# An antibody Fv against an NADH-plastoquinone oxidoreductase subunit

A histidine flanked closely by cysteines sits on a helix in the binding site of this target, an NADH-plastoquinone oxidoreductase subunit (possibly one domain of it) from unclassified Actinomycetota. Every structure and binding effect described here is computed, not measured.

Target: MSDPSGRVPHIDLEWGPTLDAGACTGCGACIEWCRHGVYRWTEDGSRVEVEVKTRCVVGCSHCATLCPEGALSFPTFEEIKRLRRGA

Starting Fv: VH: QVQLQQSGPGLVKPSQTLSLTCAISGDTELFEYLFWNWIRQSPSRGLEWLGRIHPPTPEANDYALSVKSRITINPDTSKNQFSLQLNSVTPEDTAVYYCARAGNSPVDPEGIWGQGTLVTVSS VL: DIQMTQSPSSLSASVGDRVTITCRASQTIYRLLAWYQQKPGKAPKLLIYAASSLQSGVPSRFSGSGSGTDFTLTISSLQPEDFATYYCQQDYRPSTFGQGTKVEIK

Predicted complex (target, then binder):
């Protein structure tokens, strides 16, 4: 049930990385950085994939800056503000 | 529009606790989704990052090794404030203290600092 | 901690000069580097984040480059209002600042 105030609950903000698998080279910088268990290695170890997106701390996006290939993207805070104001 | 306003005593005796508060006004709806920092500056040490917090997620908090054993940073989400407590101060803790929203991120590129508070540690 | 070393410690330049300041990290910080400008009696002001991204409202004469351990702030044509001290900050963890570079106008 949605909040009568129109605010989206924190857990439902959908914060976390979107990974472009085609751009990922498997360098591992994001796994090494993230202490929250968001990422995993693929079974063959050649690439990284998002294991549990919702473990990402809302507002954290350092892994996007770390990625040399630009494979990671996040929502902007303007997008989050719009969702929180909801209708 | 977002402003950070600092408050707290400017004089603290050695061995006591330095205590400051940073109040956020303006666009406060993202207070609990951002990282909030304390930084200090002195002529002898320059700029020193002291630590940062994520209000709902203490596990994401981080502190400078030089102060980690003495520092506490707490949020007060109901007031859109966060505090600094530095225990067992010495004259080497004399500095201008700043609170800040760092802005070092493509998803939050707005860096905003408080006005600064000179805290002198002296008997 | 990751040490950040700036060069030079100070410099003098004329209006219109190209000014270059460097910052070196003691280990890779990828692109997690910011540049700040500070004028006497004021808080630092963010100029550049993520090594090369210009903060909103910062003039385009400022630019940043680098990744890994070696980073550069460039002012393409120094203006009178650019007289200040410049700091780099790494934000890998734990965050640390460089010692500063004072830019004086001749």
């Amino acid at each position: 049930m949605s909040d009568p105030s129109g605010r989206v609950p924190h857990i439902d903000l959908e914060w976390g990385p979107t990974l472009d698998a085609g751009a990922c080279t498997g360098c591992g910088a994001c796994i090494e950085w993230c202490r929250h268990g968001v990422y995993r290695w693929t079974e063959d170890g050649s690439r990284v994939e998002v294991e549990v997106k919702t473990r990402c701390v809302v507002g954290c996006s350092h892994c996007a800056t770390l990625c040399p290939e630009g494979a990671l993207s996040f929502p902007t805070f303007e997008e989050i503000k719009r969702l929180r104001r909801g209708a | 529009q977002v402003q950070l306003q600092q408050s707290g005593p400017g004089l603290v005796k050695p061995s006591q606790t330095l205590s400051l508060t940073c109040a956020i006004s303006g666009d406060t709806e993202l207070f609990e989704y951002l990282f909030w920092n304390w930084i200090r500056q002195s002529p002898s040490r320059g700029l020193e990052w002291l630590g940062r917090i994520h209000p709902p997620t203490p596990e994401a908090n981080d502190y400078a090794l030089s102060v980690k054993s003495r520092i506490t940073i707490n949020p007060d989400t109901s007031k859109n404030q966060f505090s600094l407590q530095l225990n067992s101060v010495t004259p080497e803790d004399t500095a201008v203290y700043y609170c800040a929203r760092a802005g070092n991120s493509p998803v939050d590129p707005e860096g905003i600092w408080g006005q600064g508070t000179l805290v002198t540690v002296s008997s | 901690d990751i040490q950040m070393t700036q060069s030079p410690s100070s410099l003098s330049a004329s209006v219109g000069d190209r000014v270059t300041i460097t910052c070196r990290a003691s280990q890779t910080i990828y692109r997690l580097l910011a540049w700040y400008q500070q004028k006497p009696g004021k808080a630092p002001k963010l100029l550049i984040y993520a090594a090369s991204s210009l903060q909103s409202g910062v003039p385009s004469r400022f630019s940043g480059s680098g990744s890994g351990t070696d980073f550069t702030l460039t002012i393409s044509s120094l203006q009178p209002e650019d007289f200040a001290t410049y700091y780099c900050q790494q934000d890998y963890r734990p965050s640390t600042f460089g010692q500063g570079t004072k830019v004086e106008i001749k």

Numbering runs sequentially along each chain. Binder residues are marked VH or VL, and unmarked residues belong to the target. Each variant is made from and compared with the parent, the best design so far.

## The light chain around His62

What happens to binding in the VL Y30R + L32H + D91N variant? It likely falls sharply. In the parent, VL Tyr30 in CDR-L1 rests on Ala29 and Leu66, VL Leu32 covers His62, Thr65 and Leu66, and VL Asp91 in CDR-L3 hydrogen-bonds to His62. The variant cannot be placed reliably, so its contacts are unknown. Polar replacements may suit the greasy Leu66 patch poorly.

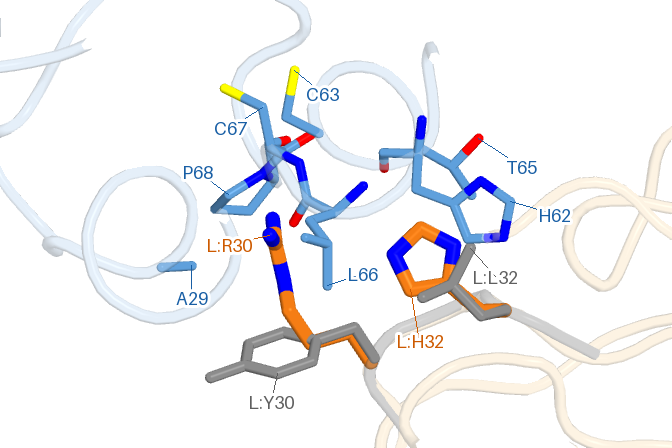
VL Y30R and L32H are overlaid on the parent's pose near His62, Thr65 and Leu66, with old side chains gray, new ones orange and target residues blue. Here and below, any dashes link polar atoms that lie close in one sampled model; some don't hold up in repeat predictions, and the text doesn't count them.

## CDR-H2 beside His10 and Val57

Would VH T57Y make the Fv bind any differently from the parent? No, the prediction is essentially the same. Tyrosine lies against Val57, which threonine only grazes, but VH Ala60 loses its own contact there. The two changes may cancel.

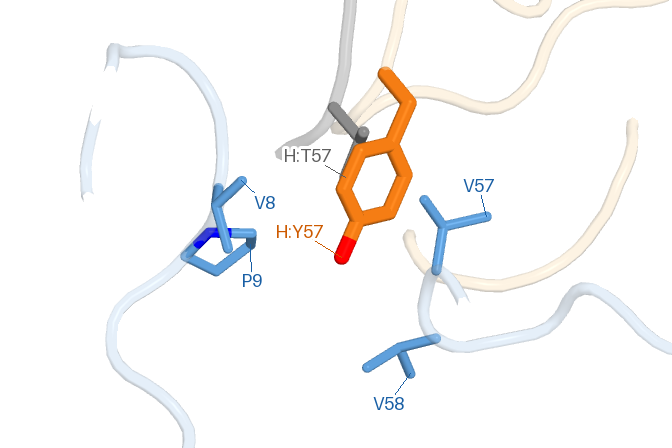
VH T57Y is shown near Val57 and Val58.

Is binding enhanced by VH P56L? Yes, it is predicted to be, and this variant becomes the parent. Proline makes no lasting target contact, whereas leucine reaches His10. The longer nonpolar side chain plausibly helps by covering part of that ring.

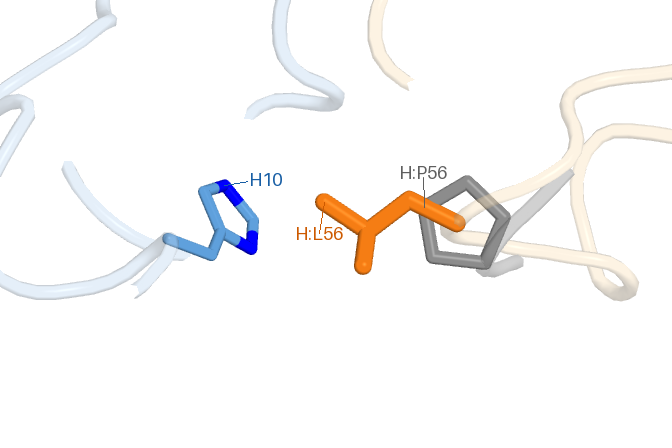
VH P56L is shown beside His10.

Hypothetically, would VH T57Y + VL P94I make binding worse or better? Better, by prediction, and both mutations are carried forward. Threonine already contacts Val57 in this parent, and tyrosine adds His10. VL position 94 stays off the target with either residue. Arg35 gains a backbone hydrogen bond from VH Ala60 and a salt bridge with VH Asp62, while contacts elsewhere with Val57 and Phe77 lapse. Since T57Y alone was neutral earlier, the gain could depend on VH Leu56, VL Ile94 or both.

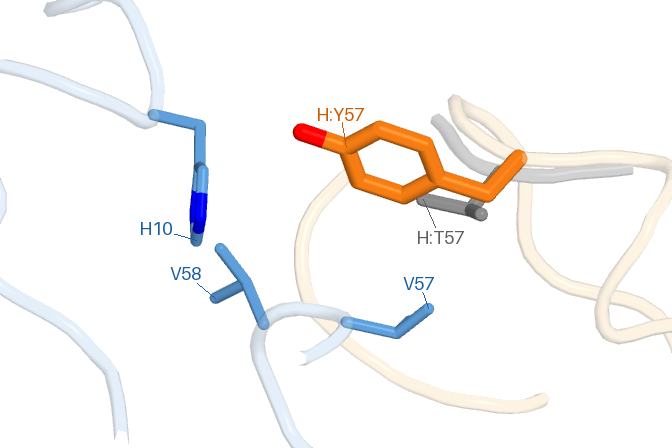
VH T57Y is shown with His10, Val57 and Val58.

## CDR-H3 between Trp15 and Thr65

What happens to binding in the VH V107I variant? It likely stays put, so the parent stands. Valine nestles among Trp15, Ser61, Phe74 and Phe77, while isoleucine keeps only the first two. The site seems to tolerate an extra carbon without rewarding it.

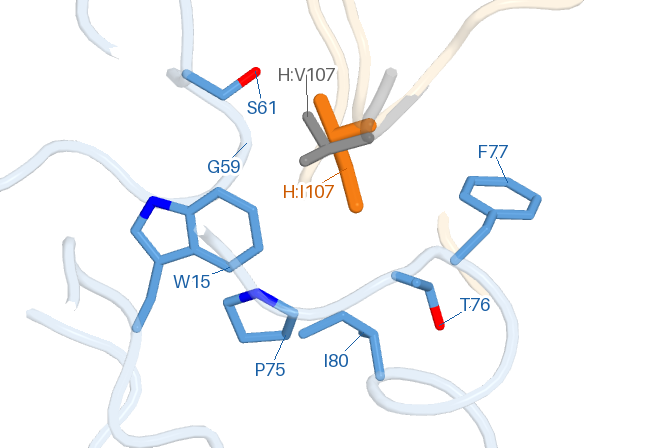
VH V107I is shown among Trp15, Ser61 and Phe77.

Would VH P106T change how well the Fv binds? No, modelled binding is about equal. Proline and threonine both merely brush Thr65, so the added hydroxyl apparently finds no useful partner.

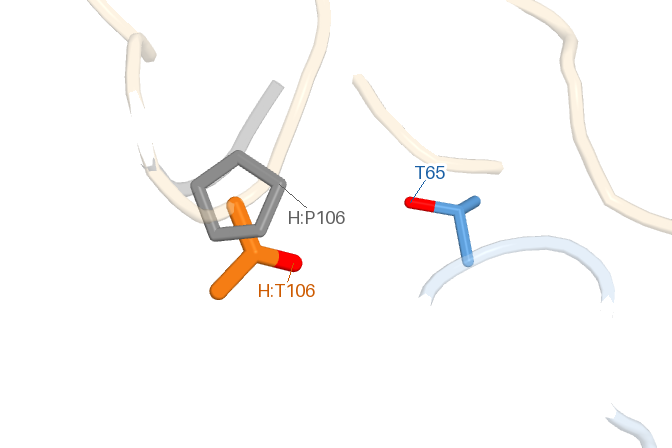
VH P106T is shown beside Thr65.

## CDR-H1 and the light-chain loops

Is binding enhanced by VH D27Q + Y33Q? No, it is predicted to diminish. Neutral glutamine cannot keep the salt bridge from VH Asp27 to Lys81. VH Tyr33 spans Leu13, Val58 and Arg84, whereas its replacement touches Val58 and Phe77. Either loss could contribute.

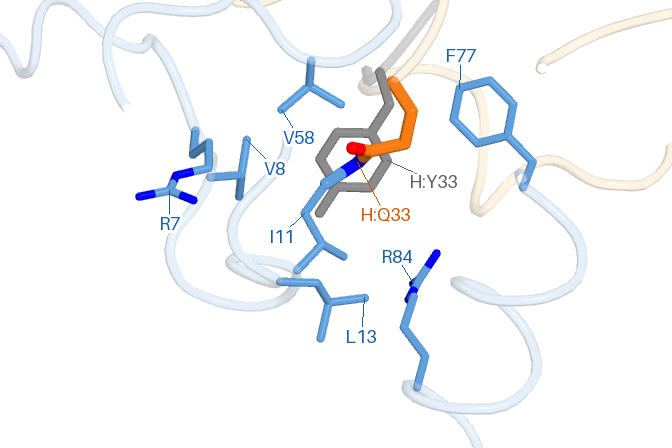
VH Y33Q is shown with Leu13, Val58, Phe77 and Arg84.

Would VL Y30T + R31E + R93N make this a worse binder or a better one? Much worse, in the model. Threonine keeps Leu66 but gives up Ala29. VL Arg31 and Arg93 lie against Thr65 and Trp33, respectively, and hydrogen-bond to their backbones. Glutamate scarcely reaches Thr65, and asparagine loses steady contact altogether. Arginine's reach and hydrogen-bond donors may outweigh the like-charge proximity of VL Arg93 to Arg35.

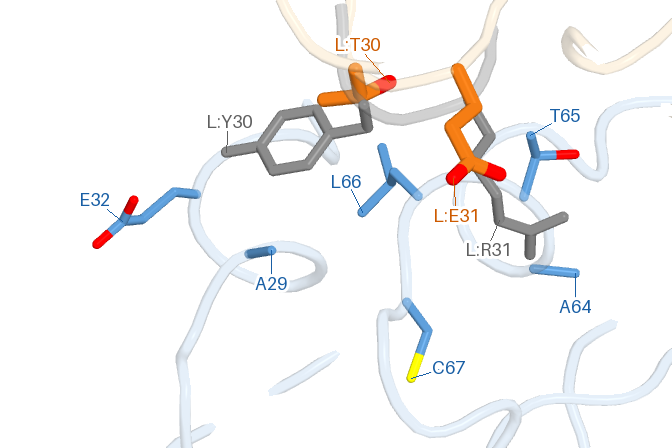
VL Y30T and R31E are shown near Ala29, Thr65 and Leu66.

What happens to binding with VH D27N + VL L32F + VL Y92F? It likely goes down. Phenylalanine preserves the contacts of VL Leu32, and at VL position 92 it keeps Trp33 and adds Leu66. However, VH Asn27 cannot form the Lys81 salt bridge, although VH Glu29 picks one up, and VL Asp91 loses its hydrogen bond to His62. These polar losses may be responsible, but no mutation is isolated.

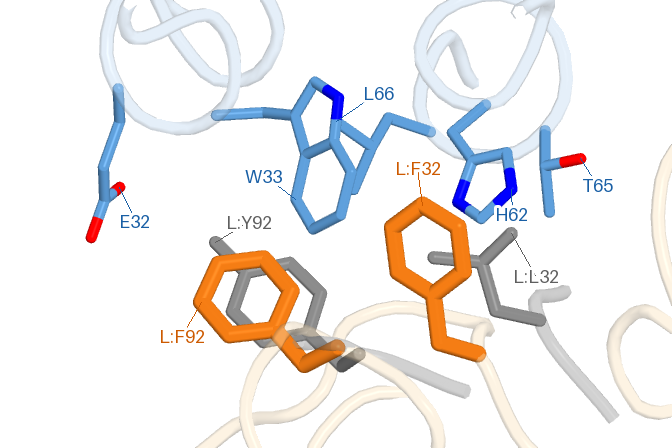
VL L32F and Y92F are shown with Trp33, His62, Thr65 and Leu66.

## The heavy chain along the basic helix

Would VH E29D + A60G + P109L bind differently from the parent? Yes, more weakly, according to the prediction. VH Glu29 forms salt bridges with Arg84 and Arg85, and the shorter aspartate loses both despite having the same charge. Glycine gives up VH Ala60's hold on Arg35 and Val57, and leucine loses VH Pro109's contact with Phe77. Any of these could matter.

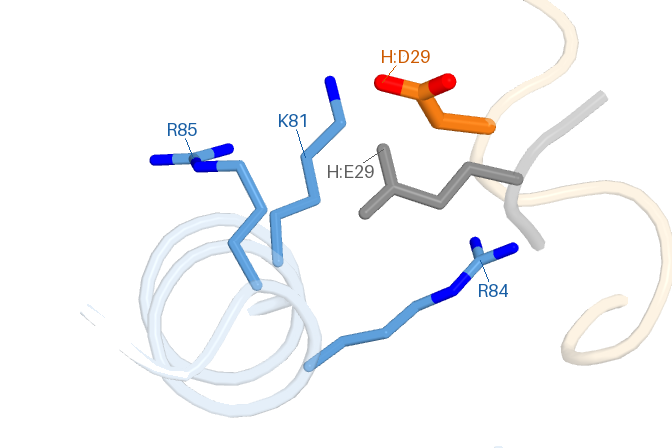
VH E29D is shown with Lys81, Arg84 and Arg85.

Is binding enhanced by VH Y33E? No, computed binding is essentially unaltered. Glutamate loses tyrosine's contact with Leu13, keeps Val58 and forms a salt bridge with Arg84. Charge pairing may compensate for the missing ring, an option the earlier glutamine lacked.

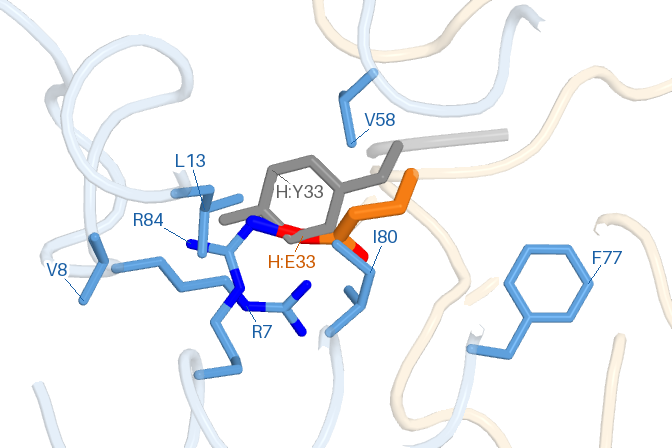
VH Y33E is shown with Leu13, Val58 and Arg84.

## Around His62 and Trp33

Hypothetically, would VH N104F in CDR-H3 make binding worse or better? Neither, as modelled. Asparagine only skims His62, while phenylalanine settles against it and adds a backbone hydrogen bond to Thr65. The contacts do not explain why this brings no gain.

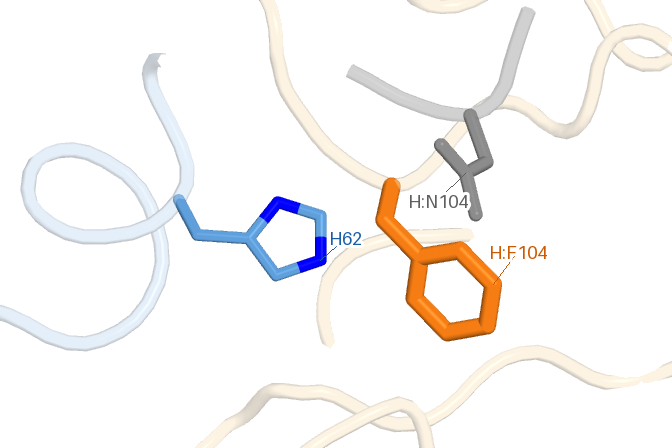
VH N104F is shown beside His62.

What happens to binding in the VH E29N + VH F35S + VL D91R variant? It likely drops steeply. The mutations remove the acid paired with Arg84 and Arg85, strip the ring covering Cys60, and put a bulky cation in place of the aspartate bonded to His62. No dependable binding pose emerges, and the blame cannot be divided.

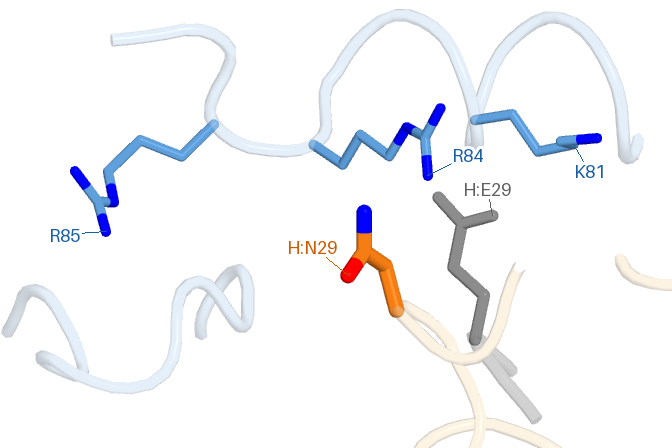
VH E29N is shown near Lys81, Arg84 and Arg85.

Would VH E32Y + VL Y92K alter binding relative to the parent? Yes, it is expected to be far weaker. VH Glu32 forms a salt bridge with Arg7, whereas tyrosine finds no stable partner. VL Tyr92 rests on Trp33, which lysine hardly reaches. The lost aromatic contact is the likelier cause, since the Arg7 bridge also vanishes in the neutral V107I and P106T variants.

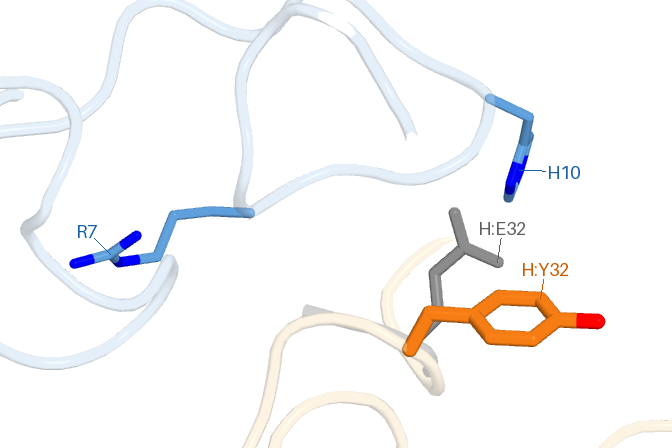
VH E32Y is shown near Arg7 and His10.

## CDR-H3 and the Arg7 edge

Is binding enhanced by VH A102I + P106L + V107I? Yes, the model says so, and all three pass into the new parent. VH position 102 has no steady target contact before or after. VH Leu106 lies against Thr65 and makes a backbone hydrogen bond to it, where proline only came close. VH Ile107 keeps Ser61 and Phe74 but leaves Trp15 and Phe77, and VH Asp108 regains Phe77. With V107I neutral alone, leucine's closer fit is a plausible contributor, though an indirect effect of VH Ile102 remains possible.

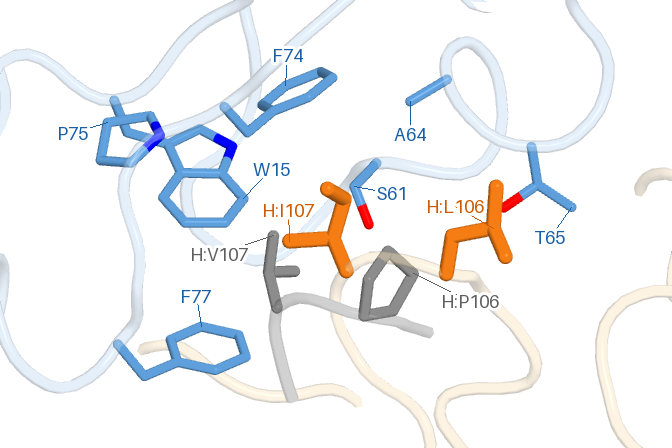
VH V107I and P106L are shown with Ser61, Thr65 and Phe74.

Would VH E32D make the Fv worse at binding or better? Neither, by prediction, so the parent is retained. The shorter acid loses both the packing and the salt bridge with Arg7, again suggesting that this pairing contributes little.

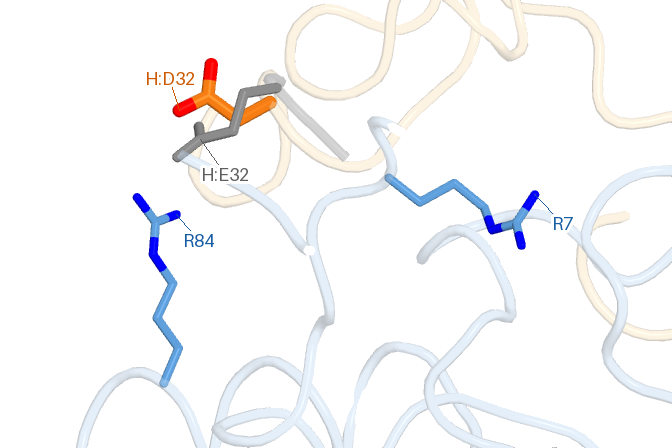
VH E32D is shown near Arg7 and Arg84.

## What the target wants

The best design carries VH P56L + T57Y + A102I + P106L + V107I and VL P94I. It is predicted to bind far better than the starting Fv, with a confidently modelled interface.

Its sequence: VH: QVQLQQSGPGLVKPSQTLSLTCAISGDTELFEYLFWNWIRQSPSRGLEWLGRIHPLYPEANDYALSVKSRITINPDTSKNQFSLQLNSVTPEDTAVYYCARIGNSLIDPEGIWGQGTLVTVSS VL: DIQMTQSPSSLSASVGDRVTITCRASQTIYRLLAWYQQKPGKAPKLLIYAASSLQSGVPSRFSGSGSGTDFTLTISSLQPEDFATYYCQQDYRISTFGQGTKVEIK

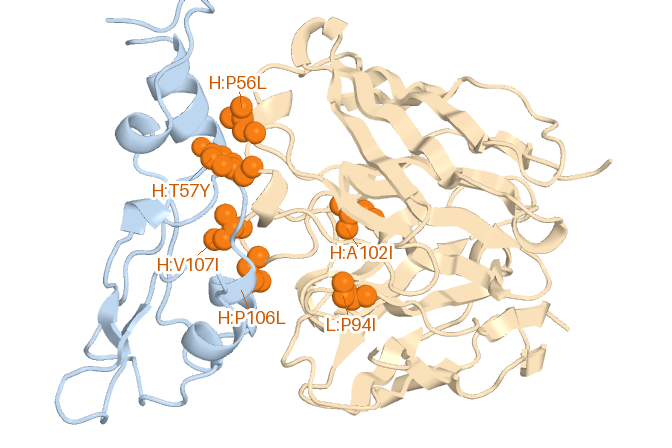
The whole complex shows the target in pale blue, the binder in pale orange and side chains changed from the start as orange spheres.

The predictions favor keeping the light chain's grip, although the evidence comes from grouped mutations. That means hydrophobic or aromatic side chains at VL 30 and 32 over Leu66, an aromatic at VL 92 against Trp33, VL Asp91 beside His62, and arginines at VL 31 and 93 reaching the target backbone.

On the heavy chain, they favor acids facing the basic helix, with VH Asp27 for Lys81 and the longer VH Glu29 for Arg84 and Arg85. VH 33 accepts tyrosine or glutamate, VH Phe35 covers Cys60, and VH Leu30 and Leu34 cover Phe77. The gains come with larger hydrophobic residues: VH Leu56 and Tyr57 near His10, and VH Leu106 at Thr65, of which only the first helps in isolation. VH 107 takes valine or isoleucine.

The predictions argue against putting charged residues over Leu66 or in place of VL Tyr92, and against combinations that neutralize or shorten the acids at VH 27 and 29. Extra contact alone, as at VH 104, does not ensure a predicted gain.